# Changing a minibinder against CheW

The target is the purine-binding chemotaxis protein CheW, from Cytophagales.

Target sequence: METASVSGAYLTFLLGDEKFAVHVDNVQEVVELNQITKVPNTPDYMLGIINLRGRVLPLLDTRLKLGLPAGERTSKNRILILEIAEADEKTIQIGAIVDVAREVVEINMQQIQKPADIDSYRHSTPVTGIVNNQGDITMIIDINKVFSTADISIVNEF

Starting binder: MTLKEFAEIIVKKYPGLPDEDVELLEKLLRAAGIKELTPEQIEAIKSGKSIPAEIFIKILKEGKKRGGPFKELAKLLLELNRQ

Structure prediction before any mutation:
């Protein structure tokens, strides 16, 4: 909650034709798609594992986690290296595939339109706000509501 | 394209940045581990599009880590890139 829907730097990206944003503090880096090692008997959103400079990280499909169709892989795909919350004030790194990593922009809290009902917000969605820039809608997401340690439990021992 | 040439394009693109910041930005890019630009990155900045996201993330992270004039440059770039 503290990192979502606040003023600051946001990375915008596409999933299909839909534009999303995530606070840059949660993004360690953006890298090109590389060799994926498939792990058998995992959910469809668990694409496998990747090697990032000697570190093994799980790679998750952001589109599938958000209920969107998976797309074909292209040269424009990027992997967002994200830090997600774990117990005891720890974080864990994951890779999240997106269709396009667009740009980094400053977004002020005043630009963010939040759900009208706070109780509804707490119950429902990883989307914590919307920015409408002259008809161009960007959905702000809280990556800790999209991804969890449960998503990577089978590969977490790596 | 050299990192200095890339820095020159960025500084010229954002009129709020003084020309003196070309060398400071070049140093920041190098410190952030940016050694060469891909053809896609070169085309993006030449066509007048925004700084490629993967580069901008590195600028912000390295600027924050180093502090001082690097942090102020990164902050100014972000403010000039406001939605």
């Amino acid at each position: 909650m503290e990192t979502a829907s606040v003023s600051g730097a946001y990375l915008t990206f596409l999933l299909g034709d839909e534009k999303f944003a995530v606070h840059v503090d949660n993004v360690q880096e953006v890298v090109e798609l590389n060799q994926i090692t498939k792990v058998p008997n995992t959910p469809d959103y668990m694409l496998g594992i990747i090697n990032l400079r000697g570190r093994v990280l799980p790679l998750l499909d952001t589109r599938l986690k958000l209920g969107l169709p998976a797309g074909e892989r292209t040269s424009k795909n990027r992997i967002l290296i994200l830090e997600i919350a774990e117990a005891d004030e720890k974080t864990i790194q994951i890779g999240a595939i997106v269709d396009v990593a667009r740009e980094v922009v400053e977004i002020n809290m005043q630009q963010i339109q939040k759900p009208a009902d706070i109780d509804s917000y707490r119950h429902s969605t990883p989307v914590t706000g919307i920015v409408n820039n002259q008809g161009d809608i960007t959905m702000i997401i809280d990556i800790n509501k999209v991804f969890s340690t449960a998503d990577i439990s089978i590969v977490n021992e790596f | 394209m050299t990192l200095k040439e890339f820095a020159e394009i960025i500084v010229k693109k954002y009129p709020g940045l003084p020309d003196e910041d070309v060398e400071l930005l070049e140093k920041l890019l190098r410190a952030a581990g940016i050694k060469e630009l891909t053809p896609e990155q070169i085309e993006a900045i030449k066509s007048g599009k925004s700084i490629p996201a993967e580069i901008f993330i590195k600028i912000l992270k390295e600027g924050k880590k180093r502090g001082g004039p690097f942090k102020e440059l990164a902050k100014l770039l972000l403010e000039l890139n406001r939605q």

Nothing here is measured; every structure and every effect on binding is a computed prediction.

## K61L+L78Y+N81A

Q: Is predicted binding lower or higher after the binder takes K61L+L78Y+N81A?

A: Far lower, so the starting design remains the incumbent. In that design, K61 on helix 4 hydrogen-bonds to the backbone of target V24 and V27, and L78 on helix 5 rests against target A9, V105 and E106. Loop residue N81 hydrogen-bonds to the backbone of target V104 and E106.

The variant cannot be placed reliably on CheW. Lost hydrogen bonds or crowding by tyrosine could be responsible, but no single change can be blamed.

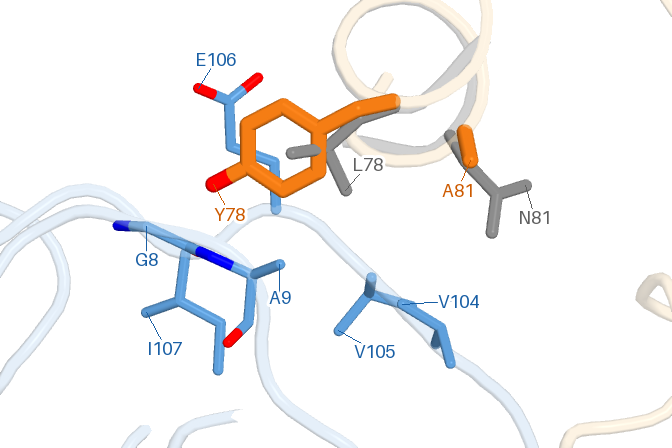
L78Y and N81A, laid onto the incumbent's pose near target A9, V104 and E106, with old side chains gray, new ones orange and target residues blue. Throughout, dashed lines are the polar contacts of just the one model drawn; some don't hold up in repeat predictions, and the text doesn't count them.

## K61Y

Q: If K61Y alone is adopted, is it worth keeping?

A: No, predicted binding declines sharply, and no dependable bound arrangement emerges. Lysine's flexible chain and charged tip suit backbone carbonyls such as those of target V24 and V27. A rigid tyrosine ring probably cannot reach them in the same way.

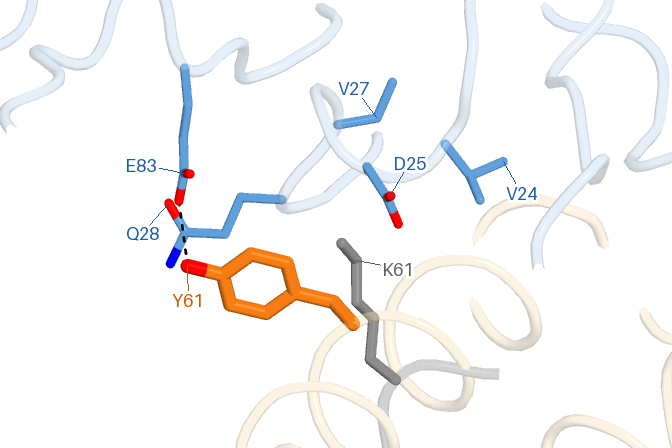
K61Y beside target V24, D25, V27 and Q28.

## E79N

Q: Suppose E79N is swapped in. Is that an upgrade?

A: No, the prediction is more of a wash, and the incumbent stays. Either side chain at this helix 5 position only grazes target E106, which may be why removing the charge matters little. Elsewhere, binder K61 gains contact with target Q28.

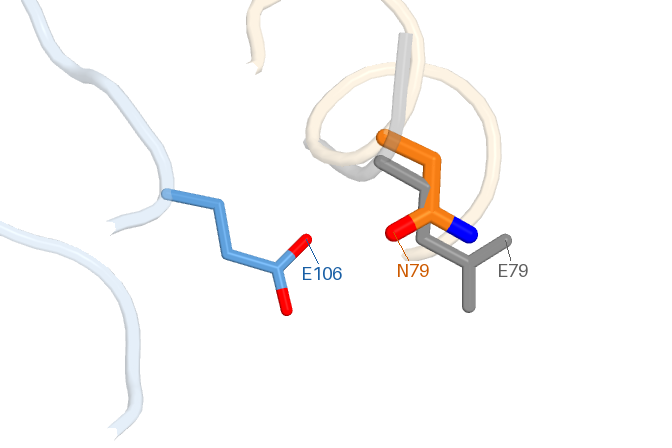
E79N near target E106.

## I57M

Q: Is modelled binding lower or higher after I57M?

A: Neither; it is essentially the same, so isoleucine stays. On binder helix 4, I57 nestles against target L11, V24 and V104. Methionine trades L11 for target V27, and binder K61 again meets target Q28. This hydrophobic patch seems to accept more than one nonpolar shape.

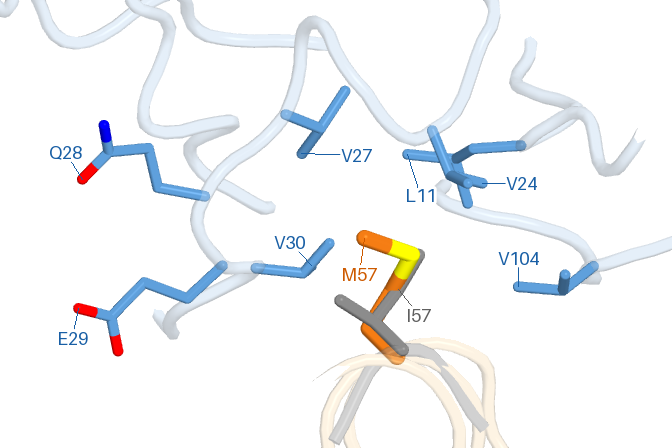
I57M among target L11, V24, V27 and V104.

## A53V+E54Q+R82Q

Q: Would A53V+E54Q+R82Q be worth keeping?

A: No, computed binding declines. On binder helix 4, positions 53 and 54 still touch target E103 and V30, respectively. Binder loop position 82 gives up its salt bridge to target E106, while gaining a hydrogen bond to that residue's backbone and contact with target V105.

Binder L60 and L78 now reach target V104, but binder N81 loses its hydrogen bond there, and binder Q83 leaves target V105. The lost charge pair is a plausible cost, though these changes are not separated.

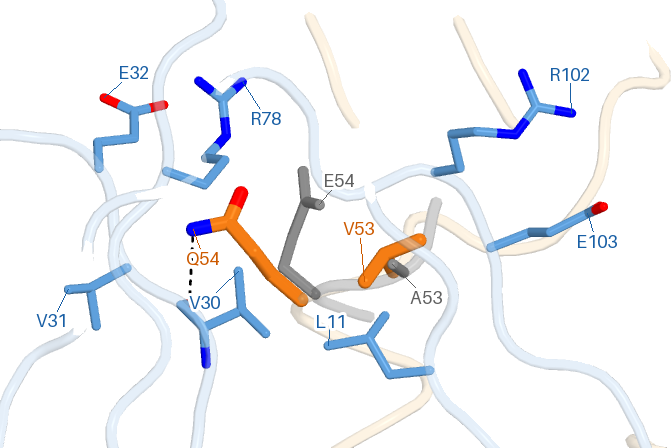
A53V and E54Q near target V30 and E103.

## Q83L

Q: Suppose the binder's last residue changes, as Q83L. Is that an upgrade?

A: Yes, a predicted upgrade, and this variant becomes the incumbent. Glutamine touches target V105 and hydrogen-bonds to target N133. Leucine gives up that bond but lies against target V105, I107 and V131, while its backbone keeps hydrogen bonds to target E106 and Q111. Binder K61 also picks up target Q28.

Covering this nonpolar cluster probably repays the loss of the polar contact.

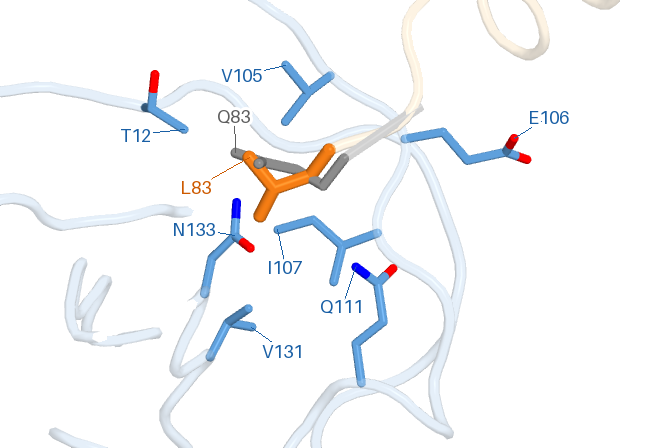
Q83L with target V105, I107, V131 and N133.

## E79D

Q: Does E79D leave predicted binding lower or higher?

A: Neither; it is about the same, and the change is dropped. Glutamate only brushes target E106, while aspartate puts a negative charge close to it. Like charges repel, but the penalty appears small at this edge of the interface.

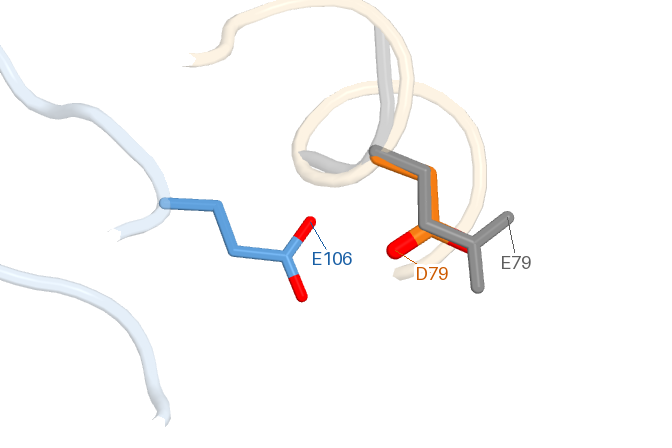
E79D near target E106.

## A53W+K61Y+R82K

Q: If A53W+K61Y+R82K is adopted, does it earn its place?

A: No, predicted binding falls steeply. In the incumbent, A53 touches target E103, K61 engages target V27 and Q28, and R82 pairs with target E106. The variant has no trustworthy placement to compare. K61Y is very damaging by itself in the starting design, so it may suffice here; the effects of the other changes are unknown.

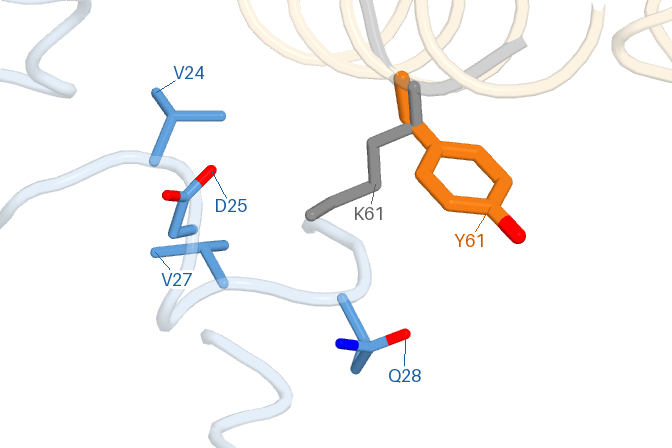
K61Y, laid onto the incumbent's pose near target V24, V27 and Q28.

## K61T

Q: Would swapping in K61T be an upgrade?

A: No, a large predicted downgrade. Lysine bonds to the backbone of target V27 and leans on target Q28, whereas threonine makes no lasting contact. It is probably too short, and like leucine and tyrosine it lacks the charged tip. Polarity alone seems insufficient.

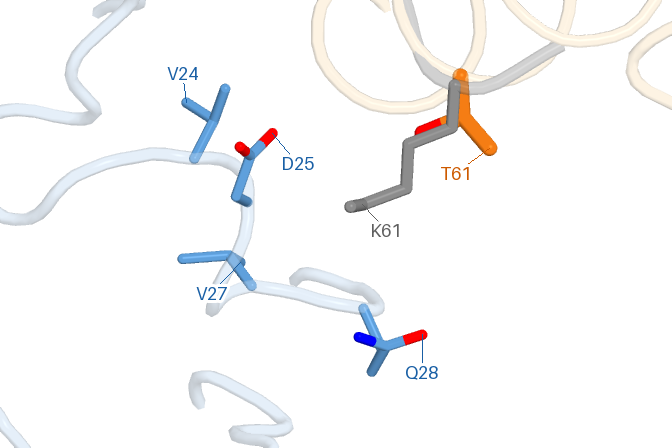
K61T near target V24, V27 and Q28.

## K49R+I57L+E79S

Q: Is computed binding lower or higher after K49R+I57L+E79S?

A: Higher, and all three join Q83L in the incumbent. Binder loop position 49 has no persistent target contact before or after, and position 79 still only skims target E106. Leucine at 57 keeps target V24 and V27, exchanging L11 and V104 for E29. Binder A53 also gains target A101.

The visible repacking is along helix 4, but that does not establish which change helps.

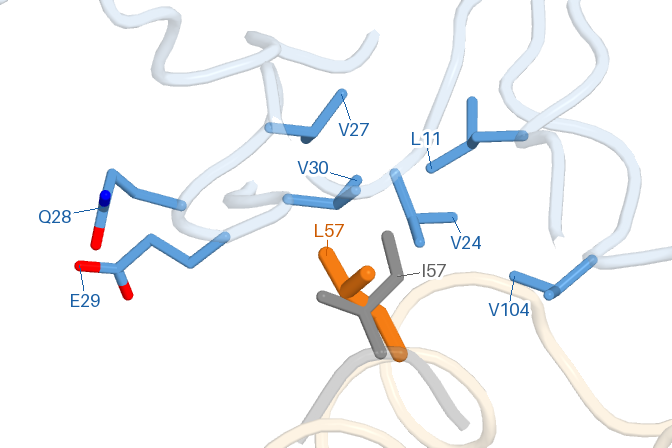
I57L among target L11, V24, V27, E29 and V104.

## F56M

Q: Is F56M a change worth keeping?

A: No, modelled binding declines with it. Both side chains at this helix 4 position meet target V104. Binder L78 gains contact with V104 too, but binder S50 loses packing against target E103, and binder R82 loses its salt bridge to target E106. The broad, rigid ring may brace the interface better than flexible methionine.

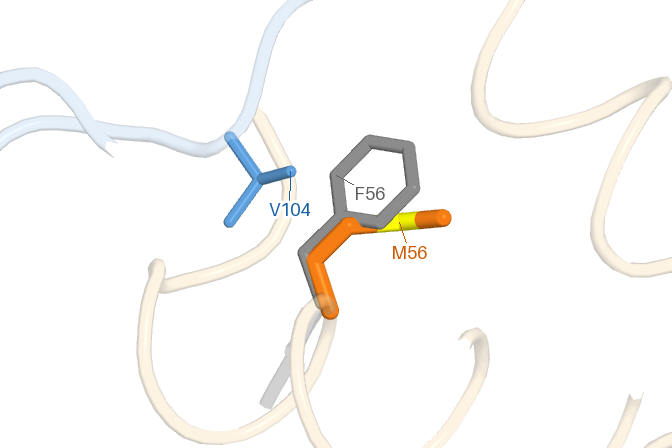
F56M beside target V104.

## A53P

Q: Suppose A53P goes in. Is that an upgrade?

A: Yes, a computed upgrade, and it is carried forward. Alanine touches target A101 and E103; proline keeps both and adds target R102, although binder N81 loses its hydrogen bond to the target V104 backbone.

Proline often disrupts helices but can fit near their beginnings. Here its compact ring may add packing while stiffening the backbone.

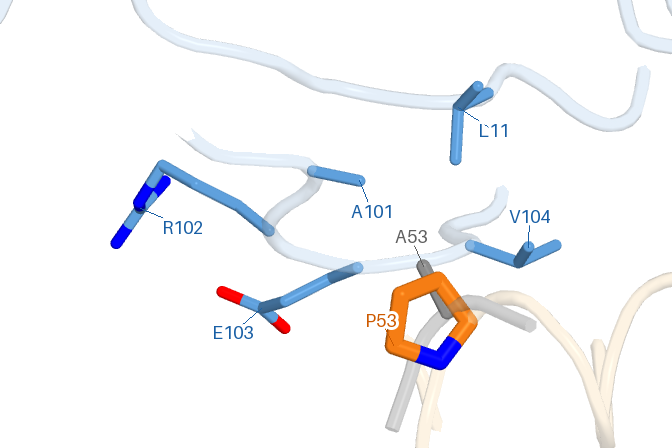
A53P against target A101, R102 and E103.

## L57I

Q: Is predicted binding lower or higher after the reversal L57I?

A: Neither; it is essentially unchanged, so leucine stays. Isoleucine recovers target L11 and V104, releases E29, and keeps V24 and V27. The two shapes appear interchangeable here, which cautions against crediting I57L alone for the earlier gain.

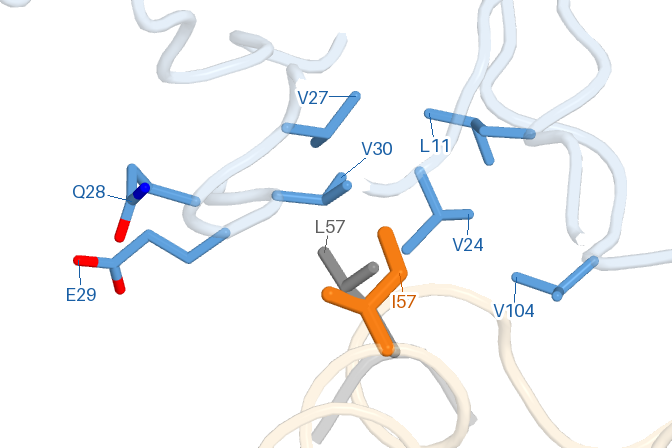
L57I among target L11, V24, V27, E29 and V104.

## S50N

Q: If S50N is adopted, is it worth holding on to?

A: Not especially; predicted binding barely changes, and serine stays. Both residues hydrogen-bond from this binder loop to target E103. Asparagine also rests against E103, but the extra contact apparently adds little.

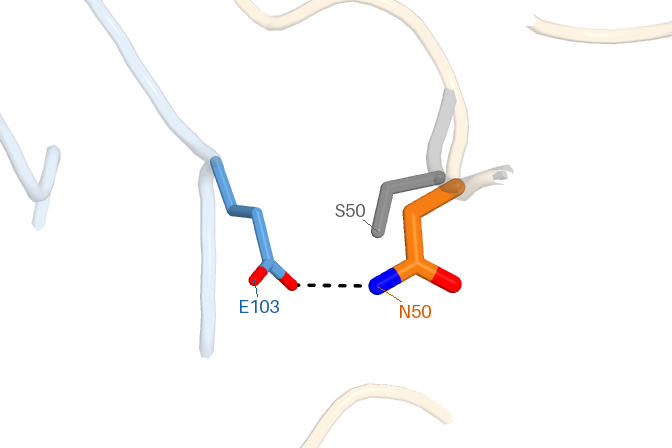
S50N beside target E103.

## L57Q

Q: Suppose L57Q is swapped in. Does that upgrade binding?

A: No, it is a large predicted downgrade, and the incumbent stands. Leucine's packing against target V24, V27 and E29 gives way to hydrogen bonds with the backbone of target V27 and Q28. Binder K61 loses its bonds to the target V24 and V27 backbone and its packing against Q28, hydrogen-bonding to Q28 instead. Binder K64 gains a salt bridge with target D25.

Glutamine probably leaves the nonpolar patch poorly covered and competes with K61, costs that the new polar contacts do not repay.

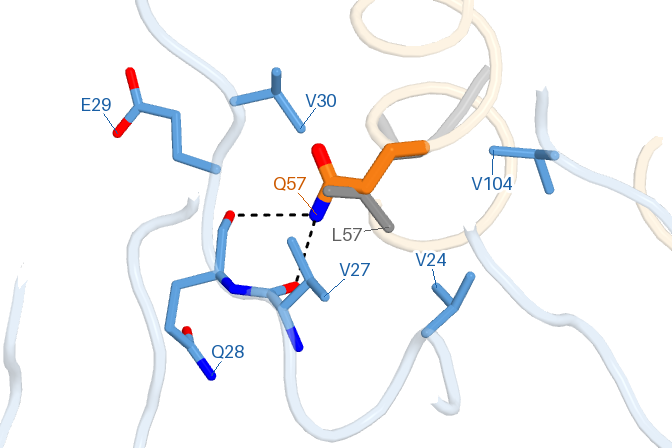
L57Q near target V24, V27, Q28 and E29.

## What CheW wants from a binder

The best design overall carries K49R+A53P+I57L+E79S+Q83L. Its interface is modelled with confidence, and its predicted binding is far better than the start's.

Final binder: MTLKEFAEIIVKKYPGLPDEDVELLEKLLRAAGIKELTPEQIEAIKSGRSIPPEIFLKILKEGKKRGGPFKELAKLLLSLNRL

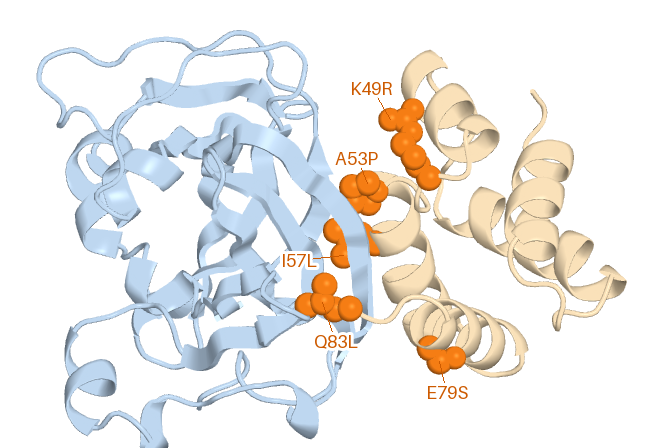
The whole final complex, with the target pale blue, the binder pale orange and side chains that differ from the start as orange spheres.

On binder helix 4, the predictions favor lysine at 61 to reach the backbone of target V24 and V27, with a nonpolar neighbor at 57, where leucine, isoleucine and methionine all serve. They prefer phenylalanine to methionine at 56, against target V104, and proline to alanine at 53, against target A101 to E103.

At the binder's tail, they favor leucine at 83 over target V105, I107 and V131. Binder L78's packing and binder R82's salt bridge to target E106 persist, though neither is tested alone. Binder positions 50 and 79 tolerate the polar alternatives tried.

Above all, the predictions argue against replacing binder K61 or putting a polar residue such as glutamine at 57, even when it brings new hydrogen bonds.